# A nanobody on the surface of CheY

The surface this nanobody covers on Shewanella CheY, a chemotaxis protein, combines a loop bearing neighboring phenylalanines with a border of polar and charged residues.

Target sequence: MRILIADDDKVSRNINRDILSLSGSVDAVVNGAEAVQIFKTALHENDPYELICLDISMPFFDGMYALEEIRSLERAKMISPEKSVKIVMVTSSSDRRDILNVRGKCNGYLLKPLSTGSMEKLLNRFKELKH

Starting nanobody: QVQLQESGGGLVQAGGSLRLSCAASGRTSDILAMGWFRQAPGKEREFVAAINWSLDGTNYADSVKGRFTISRDNAKNTVYLQMNSLKPEDTAVYYCAADVIYANGEVPTYWGQGTQVTVSS

Predicted complex (target, then binder):
Amino acid sequence: MRILIADDDKVSRNINRDILSLSGSVDAVVNGAEAVQIFKTALHENDPYELICLDISMPFFDGMYALEEIRSLERAKMISPEKSVKIVMVTSSSDRRDILNVRGKCNGYLLKPLSTGSMEKLLNRFKELKH
Amino acid sequence: QVQLQESGGGLVQAGGSLRLSCAASGRTSDILAMGWFRQAPGKEREFVAAINWSLDGTNYADSVKGRFTISRDNAKNTVYLQMNSLKPEDTAVYYCAADVIYANGEVPTYWGQGTQVTVSS
């Protein structure tokens, strides 16, 4: 599994990298604009990411920016919803308004700090989704 | 370290235009993005616009889309905010900000001192 993390906080980014490295190869970037760029590059190389974990709260180019741009890129390439990358929004906030705004565009939501337990539960859910 | 200096603020009539500049100095080779935030009296600081420093990409708050344009001149280490069709609700202190990446993986944000923009009716 090829996994991408976007998080501007060094400590959170390192913890999430360690947890997710149990499930695949992990690349980490520090903002939403880098996340979009590396996602594009992976698509162009025919080695796409299967999971992207986006911190919502990043300055300038946040997780919402990255989510919107990635889904727009998938639509432009005519990628079907069942073949789209799994995107999980990760945040230190329980702001329900922001969570409601992302539900139609992302595949899951987790509160920081991530745990192996919460991540395993989410990944098992994705494995139950066939094809 | 990075130092940021804003200029171009002032008083302008509603419907008018103003151009802000922010010059970066110091270790500018490690800048990832630059942008603008603003703070009106009695309100929290809010995001306005941002531009990637070496990649393509701009981001705007919904309240300024279509009216404000962010641009950069990397040779001068300067970002610009062109503000058109100004409204009284655009009145605020405008802060330049920059994200910088360090070799240890930290990404601190640096802030300017702010420049006042006042839009009169």
């Amino acid at each position: 599994m090829r996994i991408l993390i976007a998080d501007d906080d060094k400590v959170s980014r390192n913890i999430n990298r360690d947890i997710l490295s149990l499930s695949g190869s992990v690349d980490a970037v520090v903002n939403g604009a880098e996340a979009v760029q590396i996602f594009k590059t992976a698509l162009h190389e025919n080695d796409p990411y299967e999971l992207i974990c986006l911190d919502i709260s990043m300055p300038f180019f946040d997780g919402m920016y990255a989510l919107e741009e990635i889904r727009s890129l998938e639509r432009a390439k005519m990628i079907s919803p069942e073949k789209s990358v799994k995107i999980v929004m990760v945040t230190s906030s329980s702001d329900r308004r922001d969570i409601l705004n992302v539900r139609g565009k992302c595949n899951g939501y987790l509160l920081k700090p991530l745990s192996t337990g919460s991540m395993e539960k989410l990944l098992n859910r994705f494995k139950e989704l066939k094809h | 370290q990075v130092q940021l200096q804003e200029s171009g603020g002032g008083l302008v009539q509603a419907g008018g235009s103003l151009r802000l500049s922010c010059a970066a100095s110091g270790r500018t080779s490690d800048i990832l993005a630059m942008g603008w935030f603003r703070q009106a009296p009695g309100k929290e600081r809010e995001f306005v616009a941002a531009i990637n420093w070496s990649l393509d990409g701009t981001n705007y708050a919904d309240s300024v889309k279509g009216r404000f344009t962010i641009s950069r001149d990397n040779a001068k280490n300067t970002v610009y905010l062109q503000m058109n069709s100004l409204k009284p609700e655009d009145t605020a202190v405008y802060y330049c900000a920059a994200d910088v990446i360090y070799a240890n993986g930290e990404v601190p944000t640096y802030w300017g001192q702010g420049t006042q923009v006042t839009v009169s009716s």

Numbering runs sequentially along each chain, without an antibody scheme. At the start, all three CDRs and the binder's framework residues F37 and F47 gather around the target's F60 and F61, while CDR3 also reaches its V30, K10 and R13.

The structures and binding effects here are plausible, but they are computed rather than measured. Each candidate is made from, and compared with, the parent sequence, meaning the best design so far.

## CDR2 and CDR3 at the edges of the site

The first candidate is G57V in CDR2, where glycine only grazes the target's F61 and Y65. In simulations of the complex, it is predicted to bind far more favorably than the parent sequence, and it becomes the new parent. Valine rests against F61, and the binder's L55 picks up the target's A33. A small hydrophobic side chain probably covers aromatic surface that glycine leaves exposed.

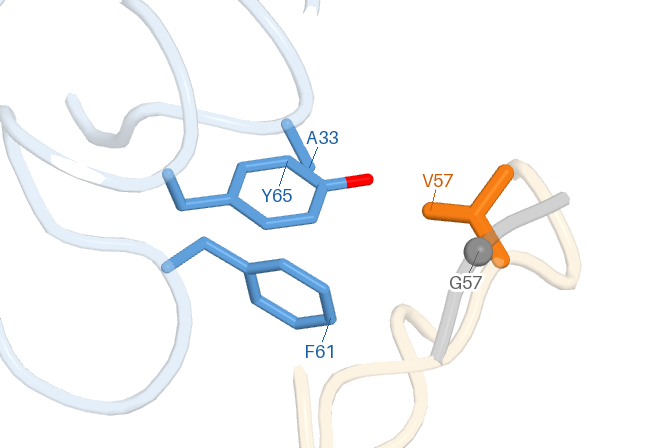
G57V near the target's A33, F61 and Y65, with the old side chain in gray, the new one in orange and target residues in blue. Each close-up shows one of several predicted models, with close polar atoms joined by dashes; the text follows the consensus of the predictions, so the two can differ.

I101P replaces a CDR3 isoleucine that lies against the target's V30. This variant is predicted to be a much weaker binder than the parent and is dropped. Proline makes no lasting target contact, and the binder's D99 loses the target's P59, suggesting that the rigid ring disturbs the loop.

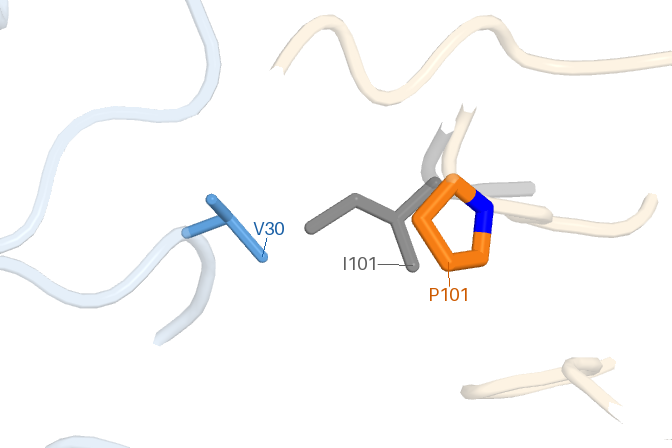
I101P beside the target's V30.

## Around the target's phenylalanines

Next, A50I, L55P and N59R arrive together in CDR2. A50 sits against the target's F60 and F61, L55 meets its A33 and Q37, and N59 hydrogen bonds to the F60 backbone while touching F61 and Y65. Swapping these in is expected to weaken binding greatly, so the parent stays. No reliable pose emerges, leaving crowding, backbone strain and a lost hydrogen bond all possible.

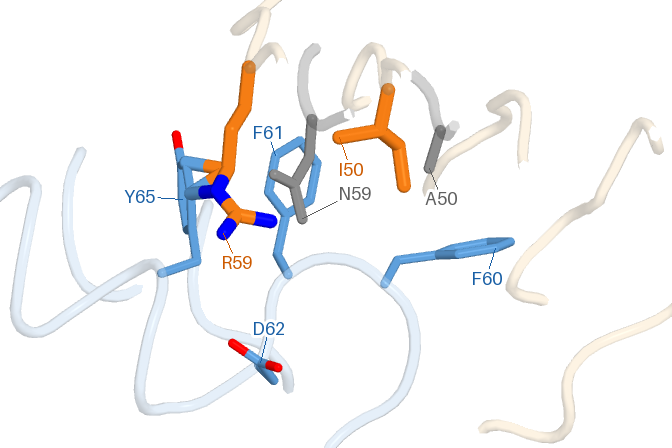
N59R and A50I with the target's F60, F61, D62 and Y65.

A33W substitutes the binder's CDR1 alanine, which also touches the target's F60 and F61. In simulations, the variant is predicted to bind far less favorably than the parent and is set aside. It cannot be placed with confidence, but tryptophan is probably too large for a spot so close to both rings.

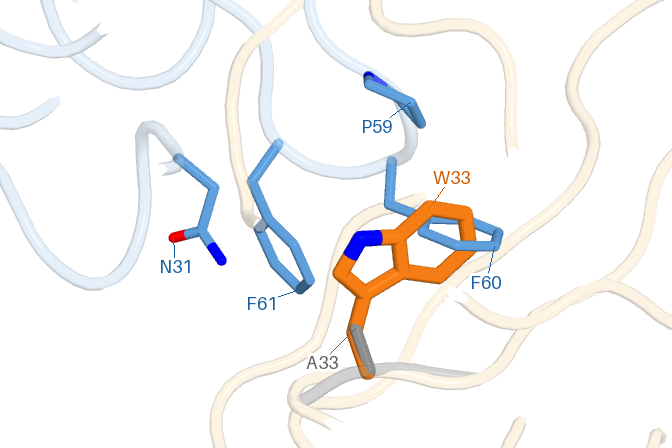
A33W, laid onto the earlier design's pose, with the target's N31, P59, F60 and F61.

Another candidate combines L32K, A50G and D99N. L32 in CDR1 skims the target's V30, N31 and E34, A50 contacts F60 and F61, and D99 in CDR3 lies against P59 and F60. Predicted binding is about the same as the parent's, and the parent is kept. K32 forms a salt bridge with E34, but G50 hardly reaches the rings, N99 retains only F60, and the binder's A33 loses F61. The new charge pair may be offset by looser packing.

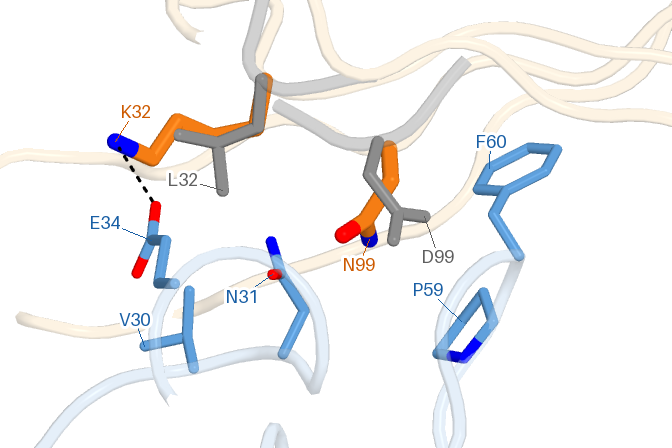
D99N and L32K near the target's V30, N31, E34, P59 and F60.

## Hydrogen bonds from CDR2 and CDR3

N59F and N104Y replace two asparagines. N59 bonds to the target's F60 backbone, and N104 in CDR3 uses its own backbone to bond to the target's K10. The swap is predicted to leave a much weaker binder and is not kept. With no dependable pose, the cause is uncertain, although phenylalanine has no polar group to reproduce the bond from N59.

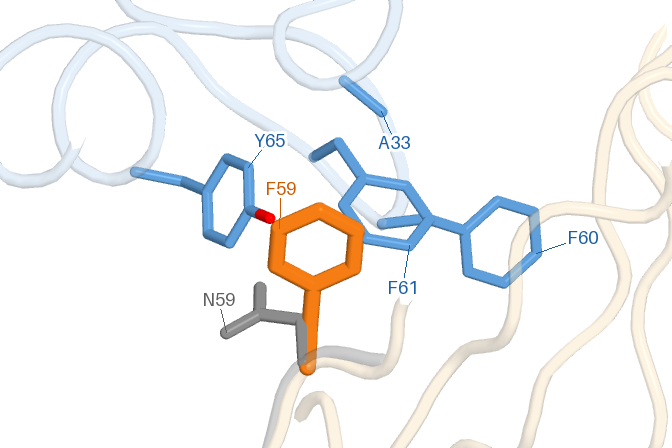
N59F, laid onto the earlier design's pose, with the target's A33, F60, F61 and Y65.

N59S and N104K revisit the same positions and their bonds to the target's F60 and K10. The variant's computed binding is far less favorable than that of the parent, which stays in place. K104 preserves the backbone bond, while S59 still touches F61 and Y65 but loses the bond to F60. Serine may be too short, though a lysine near the target's K10 could also be costly.

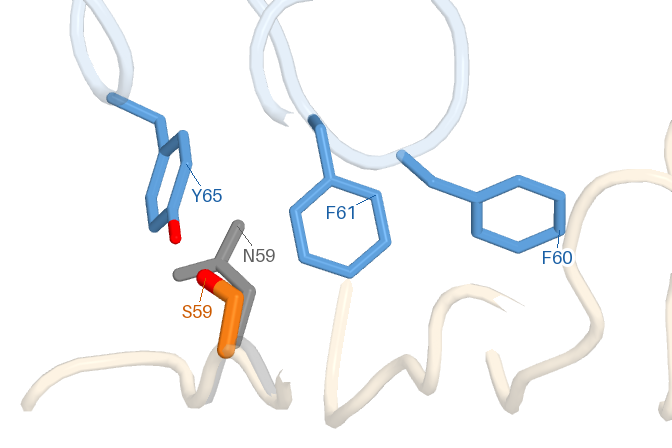
N59S beside the target's F60, F61 and Y65.

## CDR1 and CDR3 across the middle of the site

A33V and I101R change the binder's alanine against the target's F60 and F61 and its isoleucine against V30. This variant is a stronger predicted binder than the parent, and both substitutions carry forward. V33 touches both rings, while R101 keeps V30 and adds a salt bridge to the target's E34, although D99 loses P59. Valine plausibly fits where tryptophan does not, and arginine offers both a greasy stem and a complementary charge. Either could supply the gain.

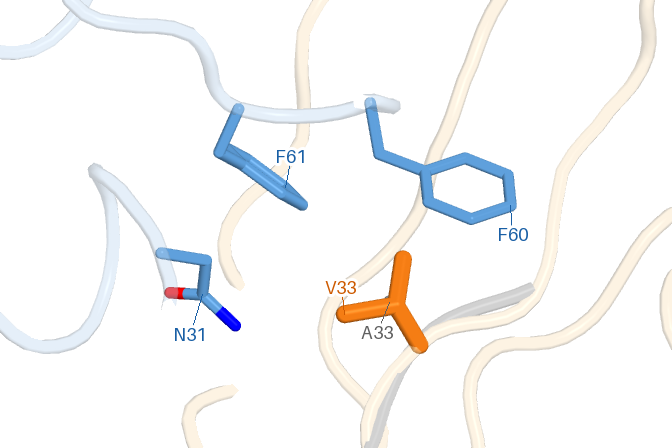
A33V with the target's N31, F60 and F61.

Then come L32I, D99Q and T109V. L32 brushes the target's V30 and E34, D99 rests on F60, and T109 in CDR3 only just reaches P59. Swapping them in is expected to strengthen binding, and this becomes the parent sequence. Q99 keeps F60 and hydrogen bonds to the target's N31, V109 settles against P59 and F60, and I32 remains peripheral. The binder's V107 gains the target's D8, while R101 loses V30. Glutamine's reach and valine's nonpolar surface may both help, but neither is tested alone.

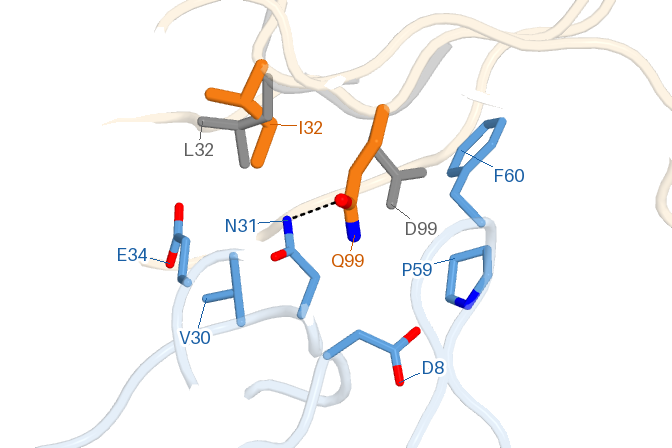
D99Q and L32I near the target's D8, V30, N31, E34, P59 and F60.

N52L and Q99R alter a CDR2 asparagine lying against the target's A33 and F61, and the glutamine that bonds to N31 and touches F60. In simulations, the variant is predicted to bind far less favorably than the parent and is discarded. L52 keeps the same partners. R99 contacts P59 and F60 and forms a salt bridge with the target's D8, but the N31 bond disappears and V109 loses P59. The salt bridge may not repay the cost of fitting a large, charged group here.

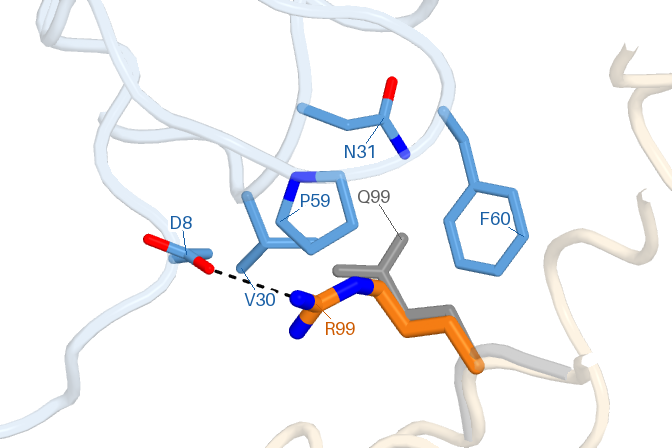
Q99R with the target's D8, V30, N31, P59 and F60.

## CDR3 and the target's charged residues

A97Y, R101K and G105K all fall in CDR3. A97 touches the target's F60, R101 pairs with E34, and the G105 backbone bonds to R13. This variant is predicted to bind much more weakly than the parent and is dropped. There is no trustworthy pose to explain why, though tyrosine could crowd F60 and K105 could repel R13.

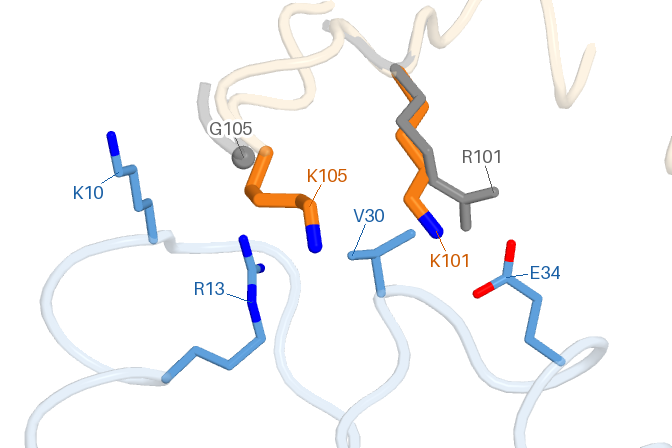
G105K and R101K near the target's K10, R13, V30 and E34.

G105D and V107R replace the glycine bonded to the target's R13 and the valine lying against its D8 and V30. The swap is expected to leave a much weaker binder, so the parent holds. D105 keeps the backbone bond, touches K10 and forms a salt bridge with R13, but R107 brings positive charge close to that same arginine. The binder's Q99 also loses its N31 bond, and its E106 loses K10. Repulsion and a shifted loop probably outweigh the new pairing.

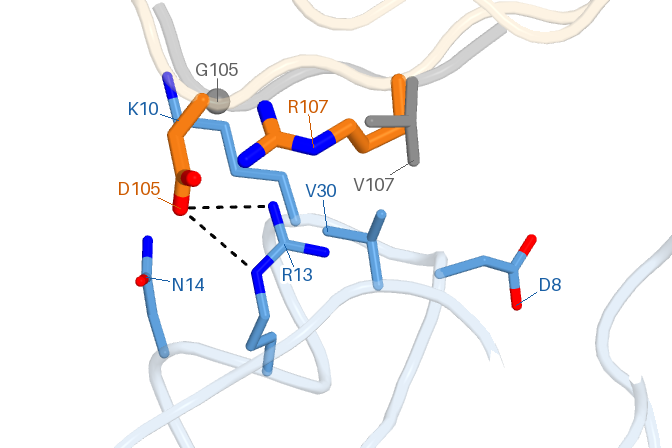
V107R and G105D with the target's D8, K10, R13, N14 and V30.

## The CDR2 face and its neighboring loops

I32S, N59T and G105L touch all three CDRs. I32 grazes the target's V30, N31 and E34, N59 bonds to the F60 backbone, and G105 bonds to R13. The variant is predicted to bind less favorably than the parent and is not retained. S32 only brushes N31, and L105 keeps the R13 bond. T59, like serine before it, contacts F61 and Y65 without bonding to F60, which makes that missing bond a reasonable suspect.

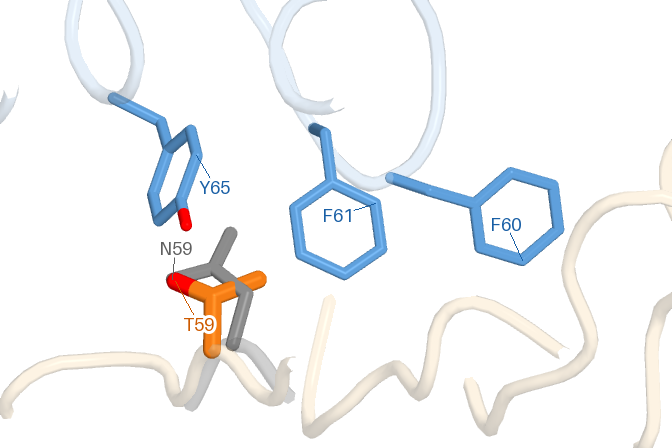
N59T beside the target's F60, F61 and Y65.

A50Y and L55H change the alanine against the target's F60 and F61 and the leucine against its Q37. The variant is a far weaker predicted binder than the parent and is set aside. It adopts a different pose, with Y50 on P59 and F60 and H55 making no persistent contact. Tyrosine probably does not fit the original arrangement, echoing the earlier candidate with isoleucine here.

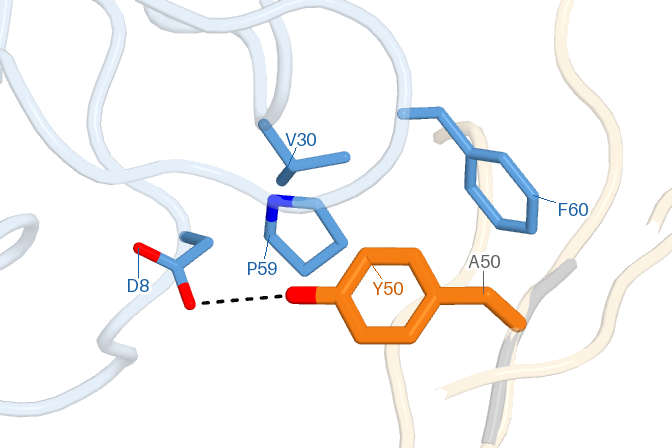
A50Y with the target's D8, V30, P59 and F60, the old binder laid onto the new pose.

N52F substitutes the asparagine next to the target's A33 and F61. Swapping it in is expected to leave an about equally good binder, so the parent is unchanged. Phenylalanine keeps both partners and also reaches the target's E34, with no evident benefit. This tolerance for bulk suggests that Q99R is the likelier problem in the earlier pairing with N52L.

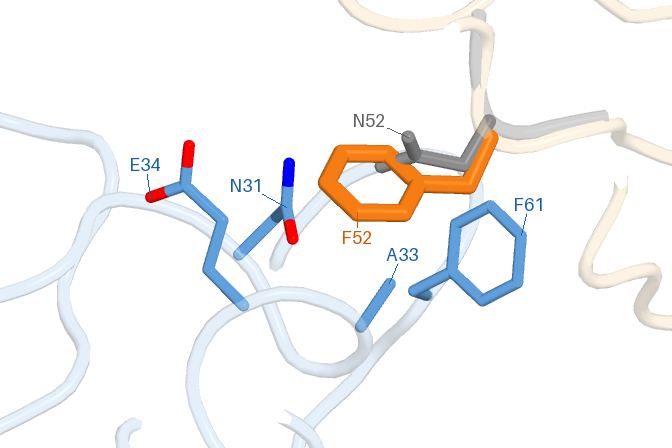
N52F near the target's N31, A33, E34 and F61.

## What this surface asks of a binder

The best design carries L32I, A33V, G57V, D99Q, I101R and T109V. It is predicted to bind far better than the starting nanobody, with a confidently modelled interface.

Final sequence: QVQLQESGGGLVQAGGSLRLSCAASGRTSDIIVMGWFRQAPGKEREFVAAINWSLDVTNYADSVKGRFTISRDNAKNTVYLQMNSLKPEDTAVYYCAAQVRYANGEVPVYWGQGTQVTVSS

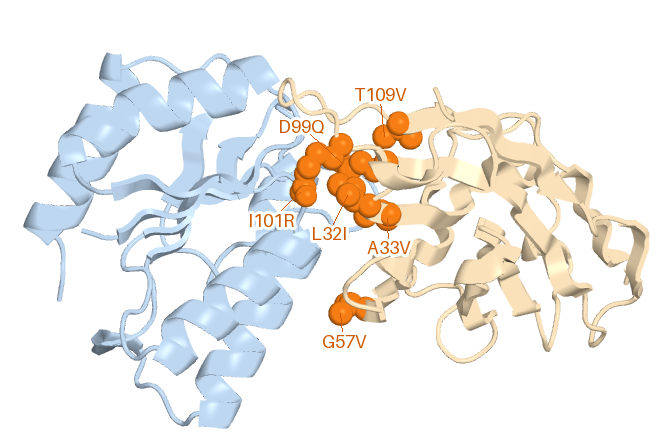
The final complex, with the target in pale blue, the binder in pale orange and side chains that differ from the start as orange spheres.

The predictions favor a close-fitting, largely nonpolar cradle for the target's F60 and F61. The binder's F37 and F47 supply aromatic surface, while V33, A50, A97 and V109 provide compact side chains. Valine at 57 is the only gain traced to a single substitution, although it is not a steady contact in the final model.

Around that cradle, the models favor asparagine at binder position 59 for the target's F60 backbone, glutamine at 99 for N31, and arginine at 101 for E34. The backbone at 104 and 105 holds the target's K10 and R13, and valine at 107 covers D8 and V30. Positions 32 and 52 appear more forgiving.

The predictions argue against tryptophan at 33 and proline at 101. With less certainty, because the substitutions come in groups, they also disfavor bulk at 50 or 97, replacing N59 or G105, and arginine at 99 or 107. An added salt bridge is no assurance of better predicted binding when nearby packing or hydrogen bonds are lost.